The target is a TetR family transcriptional regulator C-terminal domain-containing protein from Enterobacter agglomerans.

Target sequence: MFESHLPSAPDATWQLYASFWQMAAHHEAYAALAEEMTAAGQALVEGIIRDGVTDGTLRCADIPRTARQISAMLNGYADLLTINPSEKKASEGMADLTQFIDHLLS

Starting antibody Fv (each chain numbered sequentially; H: marks heavy-chain residues, L: light-chain residues, and target residues have no prefix): VH: EVQLLESGPGLVKPSQTLSLTCTVSGGSISKGYDAWSWIRQHPGKGLEWIGYILYNGTTNYNPSLKSRVAMSVDTSKNQFSLTLSSVTAADTAVYYCARVELFTFRSDIWGQGTLVTVSS VL: DIQMTQSPSSLSASVGDRVTIACRASQSIVQFLNWYQQKPGKAPKLLIYAASNLESGVPSRFSGSGSGTDFTLTISSVRPEDFATYFCQQVLQRPRTFGQGTKVDIK

The predicted pose of the binder on its target:
Amino acid sequence: MFESHLPSAPDATWQLYASFWQMAAHHEAYAALAEEMTAAGQALVEGIIRDGVTDGTLRCADIPRTARQISAMLNGYADLLTINPSEKKASEGMADLTQFIDHLLS
Amino acid sequence: EVQLLESGPGLVKPSQTLSLTCTVSGGSISKGYDAWSWIRQHPGKGLEWIGYILYNGTTNYNPSLKSRVAMSVDTSKNQFSLTLSSVTAADTAVYYCARVELFTFRSDIWGQGTLVTVSS
Amino acid sequence: DIQMTQSPSSLSASVGDRVTIACRASQSIVQFLNWYQQKPGKAPKLLIYAASNLESGVPSRFSGSGSGTDFTLTISSVRPEDFATYFCQQVLQRPRTFGQGTKVDIK
């Protein structure tokens, strides 16, 4: 259902985000971009959930809240995987995400 | 392979509304971590970012154009659209649609572009 | 708005020359810079993203460097198909502004 991939090897895009995110905590212009990225990611996850509820494959009482929770967990695992990524860590993270998502949307 | 194609009238009179549609083929507008954008290029000049739309209708516009721009998406037709109201000769440009990968904000796939001339 | 200034505005090069194009941002954009190539009558084509990452399918003779405010696109040995106009674009803040372009012509 959710097709985001956790990095299993060094990934320049996620490394850029890790550095940028630290700067965004302290600089207004960078914070504005971080908020835009977060809002776009949130909107995409909400859309996936809404499509599943509409076609009957998912149940979700509070779509915005659930999308925030899923997005937070995905971002947390992606952050951890910027440090010494491996296939094993990525697979464990995807399994954890899948189990969490299944609980939230059953 | 994903391809984008702009369509719409090539000539628009001043004070009217410019309307363009981008058709996405070889992929789904509702898949991936992508935004769907419009960029224009004035004759003999550089490129100007207009904005983007997400497949759920969320928009992000160039502040200088925000009061005249509207974008929409039709997921059933795999299309997204641009309107620009109250046009003048300054809006004459080649208009491109493009896919934006949201992690890097890179425009990795562009349409061929369509010239829109604003003239009496 | 973040202004992007490219230099030179145009240059002439012979096949095999090393070509260097500069792009300067009016304030720091970290590494949120993309480079595009545009041939006459064609849409821009992405070459480099995040200042230094080569887009898939782009020849290795292209490279990008820099961070903060000063960025460089380099073509290590220019080929006939590289004669085009090159644009940088900052993507840190909206509006996502482009440089005015650098035209690379055959000498």
């Amino acid at each position: 259902m959710f097709e985001s991939h956790l990095p299993s090897a060094p990934d320049a895009t996620w490394q850029l985000y890790a550095s940028f995110w630290q700067m965004a905590a302290h600089h207004e212009a960078y914070a504005a971009l971080a908020e835009e990225m977060t809002a776009a990611g949130q909107a995409l996850v909400e859309g996936i959930i809404r499509d599943g509820v509409t076609d009957g494959t998912l149940r979700c009482a509070d779509i915005p809240r659930t999308a925030r929770q899923i997005s937070a967990m995905l971002n947390g695992y992606a952050d951890l995987l910027t440090i010494n990524p491996s296939e094993k860590k990525a697979s464990e993270g995807m399994a954890d995400l899948t189990q969490f998502i299944d609980h939230l949307l059953s | 392979e994903v391809q984008l194609l702009e369509s719409g009238p090539g000539l628009v009179k001043p004070s009217q509304t410019l309307s363009l549609t981008c058709t996405v083929s070889g992929g789904s507008i509702s898949k991936g971590y992508d935004a769907w954008s419009w960029i224009r290029q004035h004759p003999g000049k550089g490129l100007e970012w207009i904005g983007y739309i997400l497949y759920n209708g969320t928009t992000n516009y160039n502040p200088s154009l925000k009061s005249r721009v509207a974008m929409s998406v039709d997921t059933s037709k795999n299309q997204f659209s641009l309107t620009l109201s109250s046009v003048t000769a300054a809006d004459t440009a080649v208009y491109y649609c493009a896919r934006v990968e949201l992690f890097t904000f890179r425009s990795d796939i562009w349409g061929q572009g369509t010239l829109v001339t604003v003239s009496s | 708005d973040i202004q992007m200034t490219q230099s030179p505005s145009s240059l002439s090069a012979s096949v095999g020359d090393r070509v260097t194009i500069a792009c300067r941002a009016s304030q720091s954009i970290v590494q949120f810079l993309n480079w595009y190539q545009q041939k006459p009558g064609k849409a821009p084509k992405l070459l480099i993203y995040a200042a230094s990452n080569l887009e898939s399918g782009v020849p290795s003779r292209f490279s990008g460097s820099g961070s903060g405010t000063d960025f460089t696109l380099t073509i290590s040995s220019v080929r006939p198909e590289d004669f085009a106009t090159y644009f940088c674009q900052q993507v840190l803040q909206r509006p996502r502004t482009f440089g005015q372009g650098t035209k690379v012509d055959i000498k």

All structures and effects on binding are computed predictions, and none has been measured.

## Mutant 1

If H:L54F, H:F105P and L:R96Y are introduced, binding is predicted to weaken greatly. In the starting design, H:Leu54 (CDR-H2) rests on Ala40, H:Phe105 (CDR-H3) covers Leu33, Glu36 and Met37, and L:Arg96 (CDR-L3) forms a salt bridge with Glu36. The mutant has no reliable pose. Losing both an aromatic ring and a charge partner around Glu36 is a plausible cause.

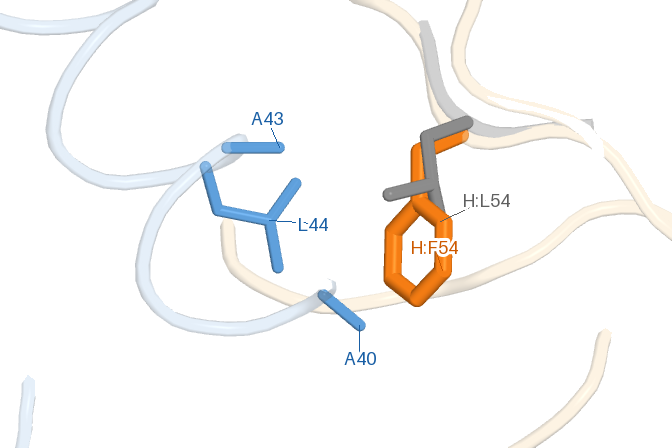
H:L54F laid onto the earlier pose near Ala40, Ala43 and Leu44, with the old side chain gray, the new one orange and target residues blue. Here and below, any dashes link polar atoms that lie close in one sampled model; some don't hold up in repeat predictions, and the text doesn't count them.

## Mutant 2

In a word, the prediction for H:Y55Q, H:F103S and L:R96N is neutral. H:Tyr55 (CDR-H2) lies against Leu44 and Gly47 and hydrogen-bonds to the target backbone, whereas glutamine only grazes the helix. Serine at H:103 (CDR-H3) gives up Thr13 and Trp14 but keeps Tyr17. L:Arg94 (CDR-L3) takes over the salt bridge to Glu36, which may offset the loss of L:Arg96.

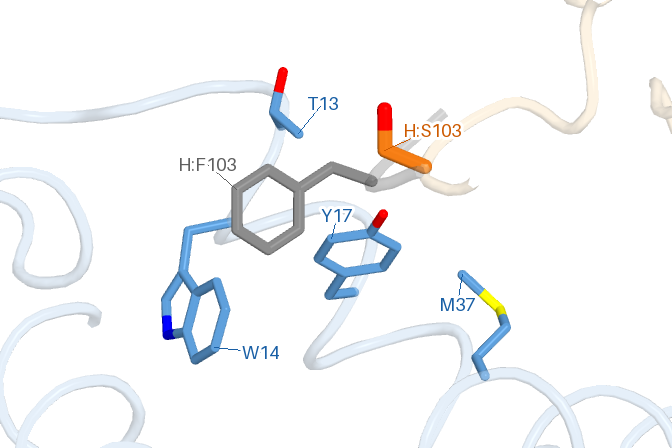
H:F103S with Thr13, Trp14, Tyr17 and Met37.

## Mutant 3

The combination of H:F105W, L:S28T and L:Q93N is predicted to be a neutral change. Tryptophan covers the same three residues as H:Phe105, suggesting room for a larger ring. The conservative changes in CDR-L1 and CDR-L3 remain at the fringe, near Tyr30 and Ala29. Glu36 gains a salt bridge with L:Arg94 and loses a hydrogen bond from H:Asn60 (CDR-H2).

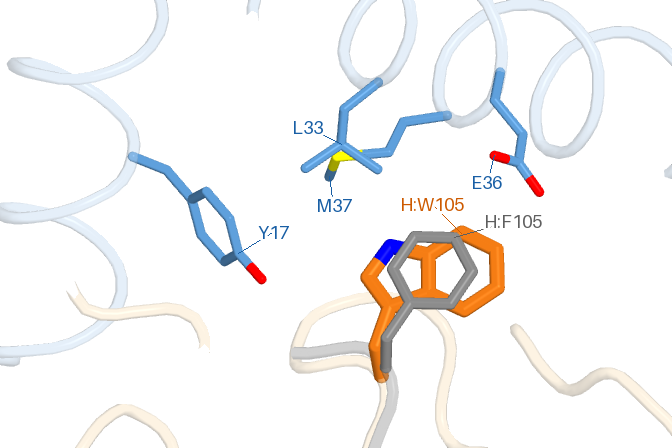
H:F105W with Tyr17, Leu33, Glu36 and Met37.

## Mutant 4

With H:Y52F, H:N56D and L:S28K, binding is expected to weaken sharply. H:Tyr52 (CDR-H2) lies against Glu36 and hydrogen-bonds to it, while the other two positions make only glancing contact. No dependable pose emerges. Phenylalanine lacks the tyrosine hydroxyl, a possible cause, although the two new charges may also contribute.

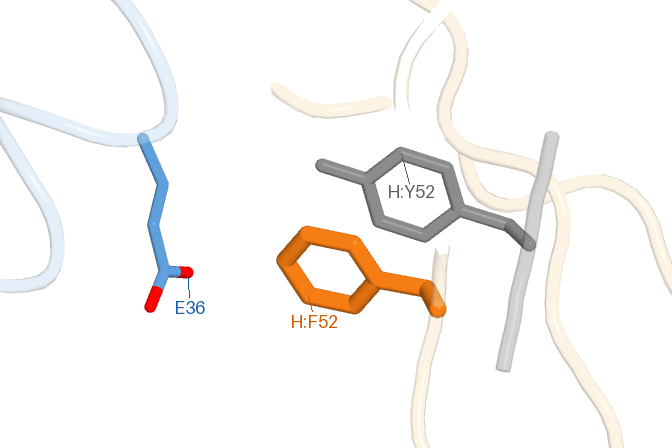
H:Y52F beside Glu36.

## Mutant 5

Taken together, H:Y55S, H:T58R and L:E55Q are predicted to be better. The pose shifts, and serine gives up the contacts of H:Tyr55 with Leu44, Gly47 and Ile48. H:Arg58 (CDR-H2) reaches Ala39, where threonine only brushed Ala43. H:Leu54 adds Ala39 and Ala43, and H:Tyr33 (CDR-H1) trades Leu44 for Ala40. L:55 (CDR-L2) stays out of contact.

Alanines leave a helix surface flat and accessible, so a closer fit here may explain the gain. This mutant becomes the working design.

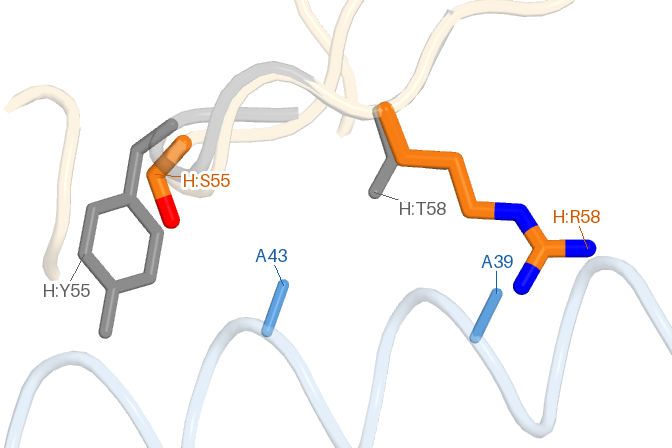
H:Y55S and H:T58R near Ala39 and Ala43, with the old binder laid onto the new pose.

## Mutant 6

The set H:N56S, H:N60D and H:F103S is predicted to give a much worse binder. In the working design, H:Asn56 touches Ala43 and hydrogen-bonds to Glu46; the shorter serine does neither. Aspartate at H:60 replaces a hydrogen bond to Glu36 with a nearby like charge, and H:Leu54 loses Ala39 and Ala43. H:Ser103 still meets Tyr17 and was tolerated in mutant 2, so the CDR-H2 changes are the likelier cause.

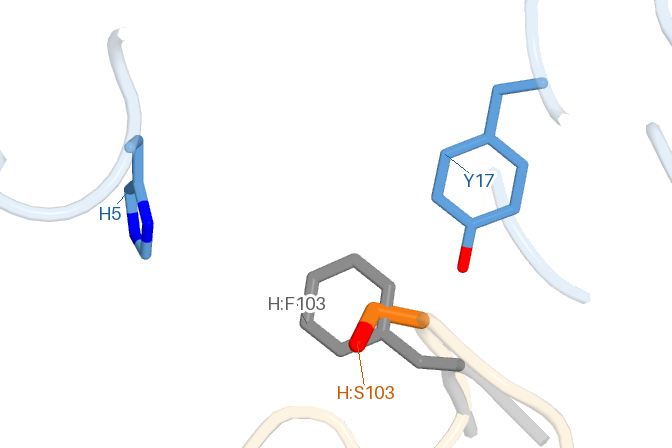
H:F103S with His5 and Tyr17.

## Mutant 7

If H:S30D, H:F103P and L:L92M are introduced, binding is predicted to improve. Proline moves the contact at H:103 from Tyr17 to Met37, and H:Leu102 (CDR-H3) and L:Phe32 (CDR-L1) also close on this methionine. Gathering nonpolar groups around its flexible side chain may drive the gain. L:Met92 (CDR-L3) keeps the leucine's contacts with Ala29 and Tyr30.

At Glu36, L:Arg94 adds packing while the H:Asn60 hydrogen bond disappears. H:Asp30 (CDR-H1) sits near the like charge of Asp51, which does not explain an improvement. All three changes carry forward into the working design.

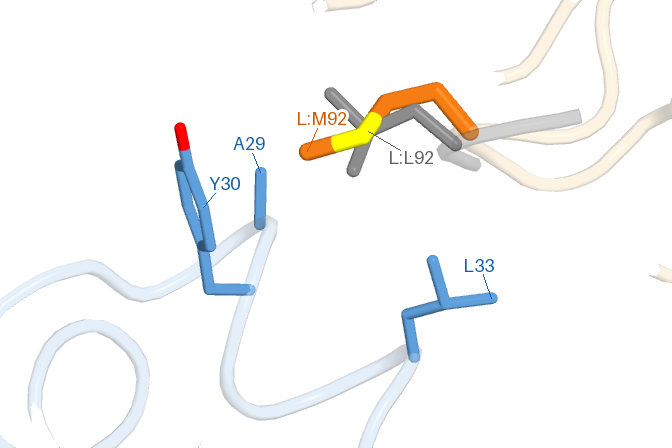
L:L92M with Ala29, Tyr30 and Leu33.

## Mutant 8

For H:G32D, H:Y52H and L:V30A, the one-word prediction is worse. The shorter histidine loses the hydrogen bond of H:Tyr52 and scarcely reaches Glu36. Alanine at L:30 (CDR-L1) largely withdraws from Tyr30, while H:32 (CDR-H1) remains marginal to Leu44. L:Phe32 picks up Tyr30, but both it and H:Leu102 leave Met37, suggesting a looser nonpolar core.

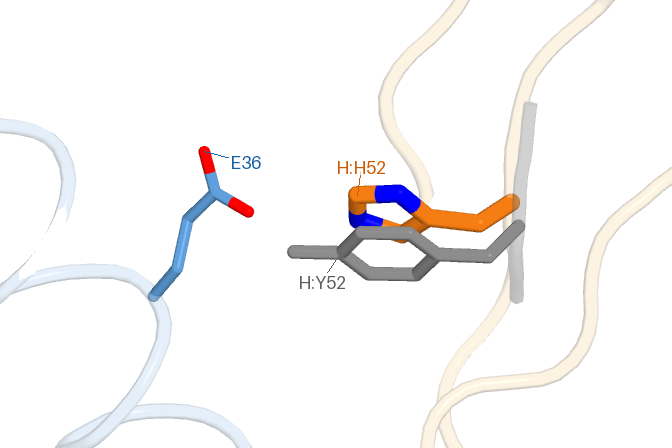
H:Y52H beside Glu36.

## Mutant 9

The changes H:N56D, H:R58I and L:R96Y yield what is predicted to be a far poorer binder. The mutant cannot be placed on the target with confidence. In the earlier pose, aspartate at H:56 would face Glu46, isoleucine would shorten the side chain that reaches Ala39, and tyrosine could not form a salt bridge with Glu36. All three lower the net charge, which probably suits these glutamates poorly.

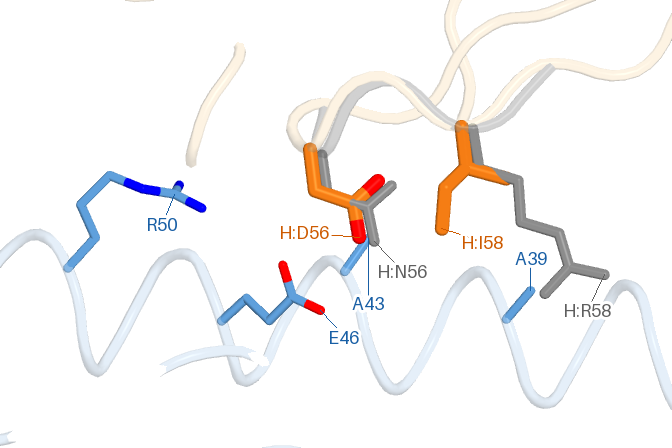
H:N56D and H:R58I laid onto the earlier pose near Ala39, Ala43, Glu46 and Arg50.

## Mutant 10

Once H:G32L, H:S55D and L:M92Q are introduced, predicted binding falls steeply. The modelled pose is too uncertain to read contacts from. Glutamine puts a polar amide where L:Met92 lay against Ala29 and Tyr30. H:Gly32 and H:Ser55 hardly touch the target, but added bulk or charge could disturb their loops.

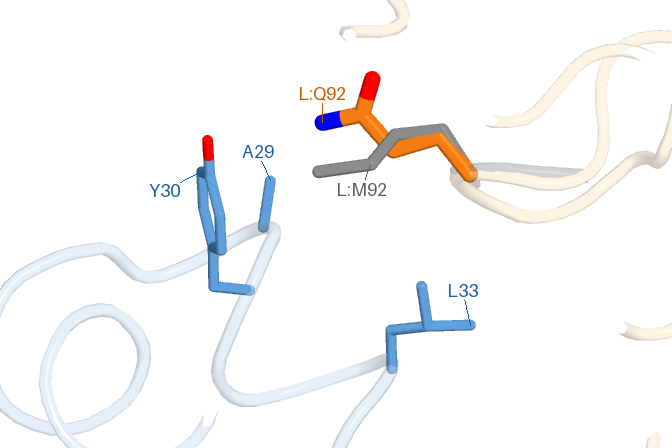
L:M92Q laid onto the earlier pose near Ala29, Tyr30 and Leu33.

## Mutant 11

In brief, H:Y52S, H:S55N and H:N56E are predicted to be much worse. Serine at H:52 no longer reaches Glu36. Glutamate at H:56 keeps Ala43 but loses the hydrogen bond to Glu46, as expected of two carboxylates. H:Asn55 gains packing and a backbone hydrogen bond at Ala43, apparently too little to compensate.

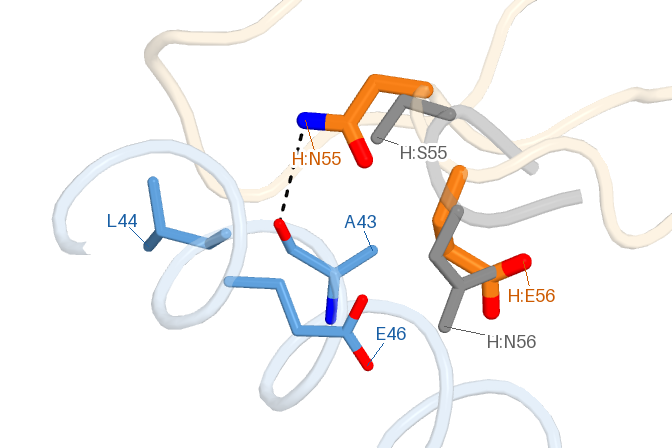
H:N56E and H:S55N with Ala43, Leu44 and Glu46.

## Mutant 12

The mutant carrying H:D34S, H:Y52N and H:S55E is predicted to be a worse binder. Asparagine at H:52 only skims Glu36, without the tyrosine's hydrogen bond. H:Glu55 settles against Ala43, and H:34 (CDR-H1) stays at the edge of Ala40. H:Leu102 loses Ala40 and L:Phe32 loses Ala40's neighbour on the helix face, Met37, so central contacts seem to outweigh the peripheral gain.

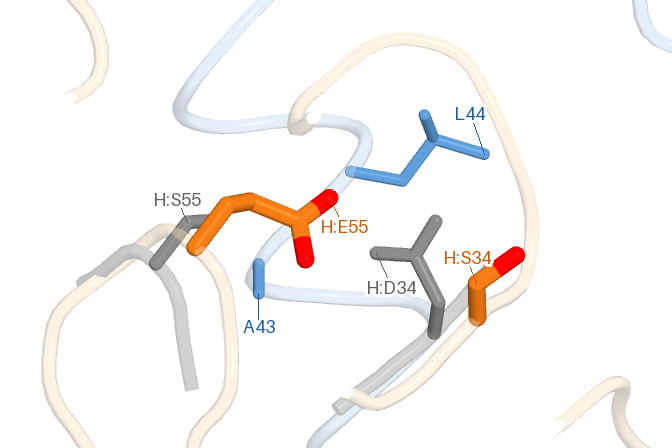
H:S55E and H:D34S with Ala43 and Leu44.

## Mutant 13

If H:P103F, H:F105L and L:R96E are introduced, binding is expected to weaken greatly. No credible pose is found. Two of the changes remove the proline and the aromatic ring that cover Met37. The third reverses the charge of a salt-bridge partner of Glu36, presumably turning attraction into repulsion.

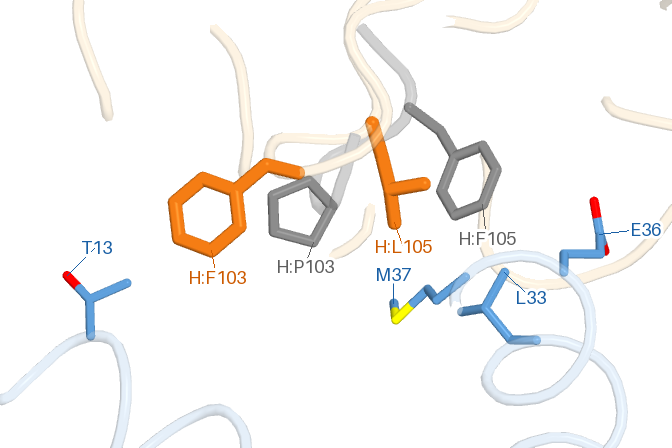
H:P103F and H:F105L laid onto the earlier pose near Thr13, Leu33, Glu36 and Met37.

## Mutant 14

The short verdict on H:Y33S, L:F32Y and L:R96N is a far worse predicted binder. Its placement is unresolved. H:Tyr33 spans Met37, Ala40 and Gly41 and hydrogen-bonds to the Met37 backbone, a reach serine cannot match. L:Phe32 sits among Phe20, Leu33 and Met37, where a hydroxyl may be unwelcome. L:R96N was tolerated in mutant 2, though in an earlier background.

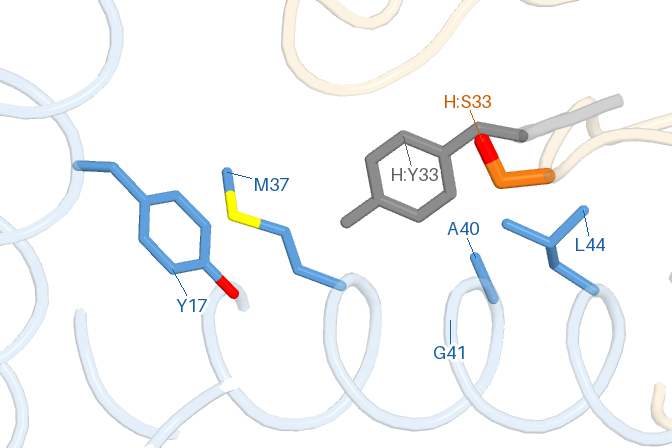
H:Y33S with Tyr17, Met37, Ala40, Gly41 and Leu44.

## Mutant 15

The combination of H:D30S, H:Y33E and L:F32L is predicted to bind less well. Glutamate at H:33 touches Ala40, Gly41 and Leu44 but loses Met37 entirely, and leucine at L:32 retains only Phe20. Serine removes the like charge near Asp51, yet the salt bridge from H:Lys31 (CDR-H1) to Asp51 also disappears. Stripping two aromatic rings from Met37 is a likely cause of the decline.

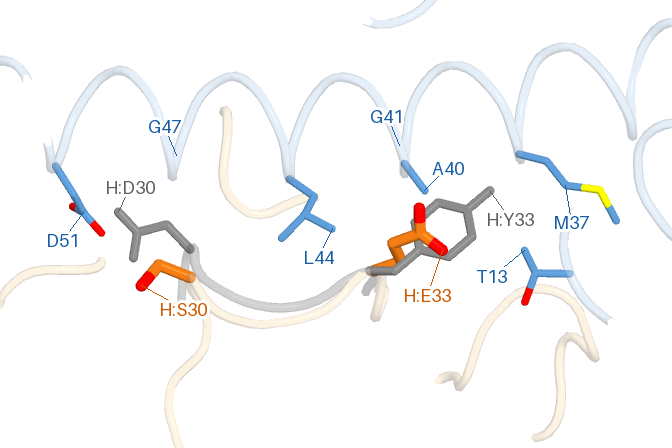
H:Y33E and H:D30S with Met37, Ala40, Gly41, Leu44 and Asp51.

## Mutant 16

With H:N60K, H:P103L and L:R94P, binding is predicted to weaken markedly. Leucine at H:103 meets Tyr17 instead of Met37, and H:Leu102 and L:Phe32 also leave the methionine. H:Lys60 and L:Pro94 both touch Glu36, but the L:Arg94 salt bridge and the packing from H:Tyr52 are lost. A nearby lysine apparently cannot make up for these losses.

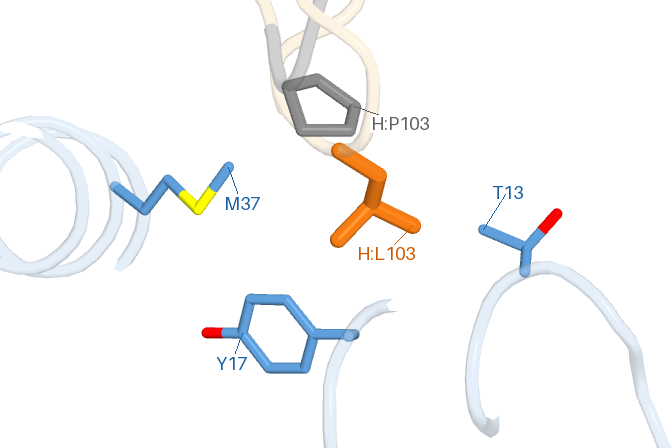
H:P103L with Thr13, Tyr17 and Met37.

## Mutant 17

In sum, H:F105L, L:V30T and L:R94Y are predicted to be far worse. Leucine at H:105 keeps Met37 but no longer covers Leu33 or Glu36. Threonine, more polar than valine, makes little contact with Tyr30. L:Tyr94 offers Glu36 a hydrogen bond in place of a salt bridge, and L:Phe32 loses Met37. Thinner packing and weaker charge pairing probably act together.

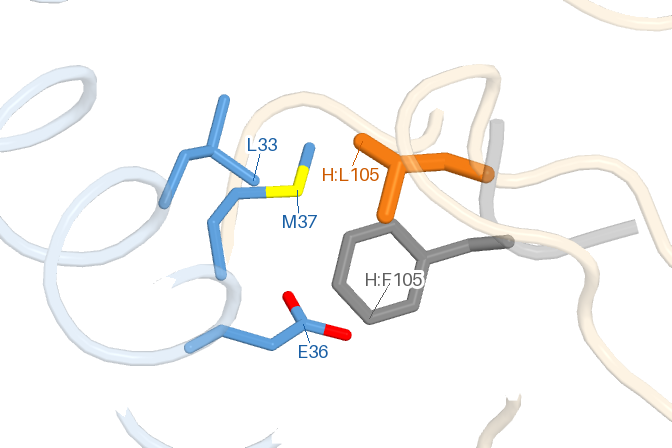
H:F105L with Leu33, Glu36 and Met37.

## Mutant 18

The set H:D30S, H:P103L and H:F105Y is predicted to give a much weaker binder. Tyrosine keeps the contacts of H:Phe105, so these do not explain the result. H:Leu103 turns from Met37 to Thr13, Trp14 and Tyr17, and H:Tyr33 trades packing on Met37 and Ala40 for Leu44, resembling the starting design. As in mutant 15, serine at H:30 comes with loss of the H:Lys31 salt bridge.

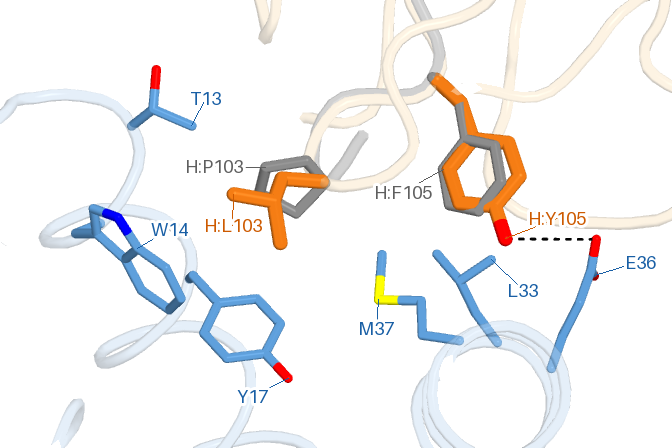
H:F105Y and H:P103L near Thr13, Trp14, Tyr17, Leu33, Glu36 and Met37, with the old binder laid onto the new pose.

## Final design and target preferences

The best design is mutant 7, carrying H:S30D, H:Y55S, H:T58R, H:F103P, L:E55Q and L:L92M. It is predicted to bind far better than the starting design, with moderate confidence in the modelled interface.

Final sequence: VH: EVQLLESGPGLVKPSQTLSLTCTVSGGSIDKGYDAWSWIRQHPGKGLEWIGYILSNGRTNYNPSLKSRVAMSVDTSKNQFSLTLSSVTAADTAVYYCARVELPTFRSDIWGQGTLVTVSS VL: DIQMTQSPSSLSASVGDRVTIACRASQSIVQFLNWYQQKPGKAPKLLIYAASNLQSGVPSRFSGSGSGTDFTLTISSVRPEDFATYFCQQVMQRPRTFGQGTKVDIK

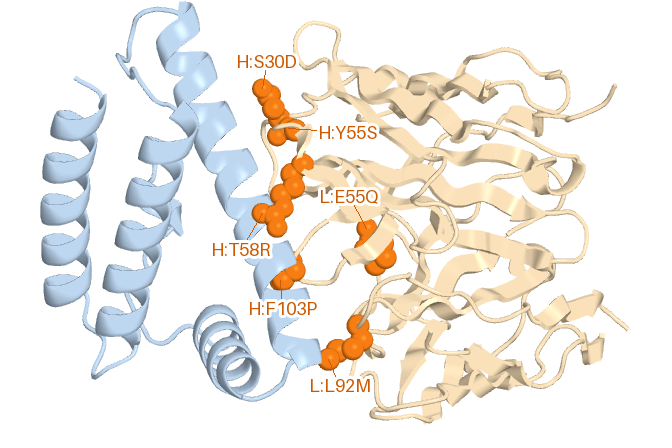
The final complex, with the target pale blue, the binder pale orange and side chains that differ from the start as orange spheres.

Because changes always come in groups, preferences at single positions are inferences. The predictions favor a nonpolar enclosure of Met37, built from aromatic rings at H:33, H:105 and L:32, leucine at H:102 and proline at H:103. Nonpolar side chains at L:30 and L:92 cover Tyr30, while H:Leu54 and H:Arg58 lie against the alanine-rich stretch of helix, with a small residue sufficient at H:55.

The target's acidic residues appear to want hydrogen-bond donors and positive charge: H:Tyr52, L:Arg94 and L:Arg96 at Glu36, H:Asn56 at Glu46, and H:Lys31 at Asp51. The predictions disfavor acidic side chains facing Glu36 or Glu46, replacement of H:Tyr52, smaller side chains in place of the central aromatic rings, and trading coverage of Met37 for contacts near Thr13 and Tyr17.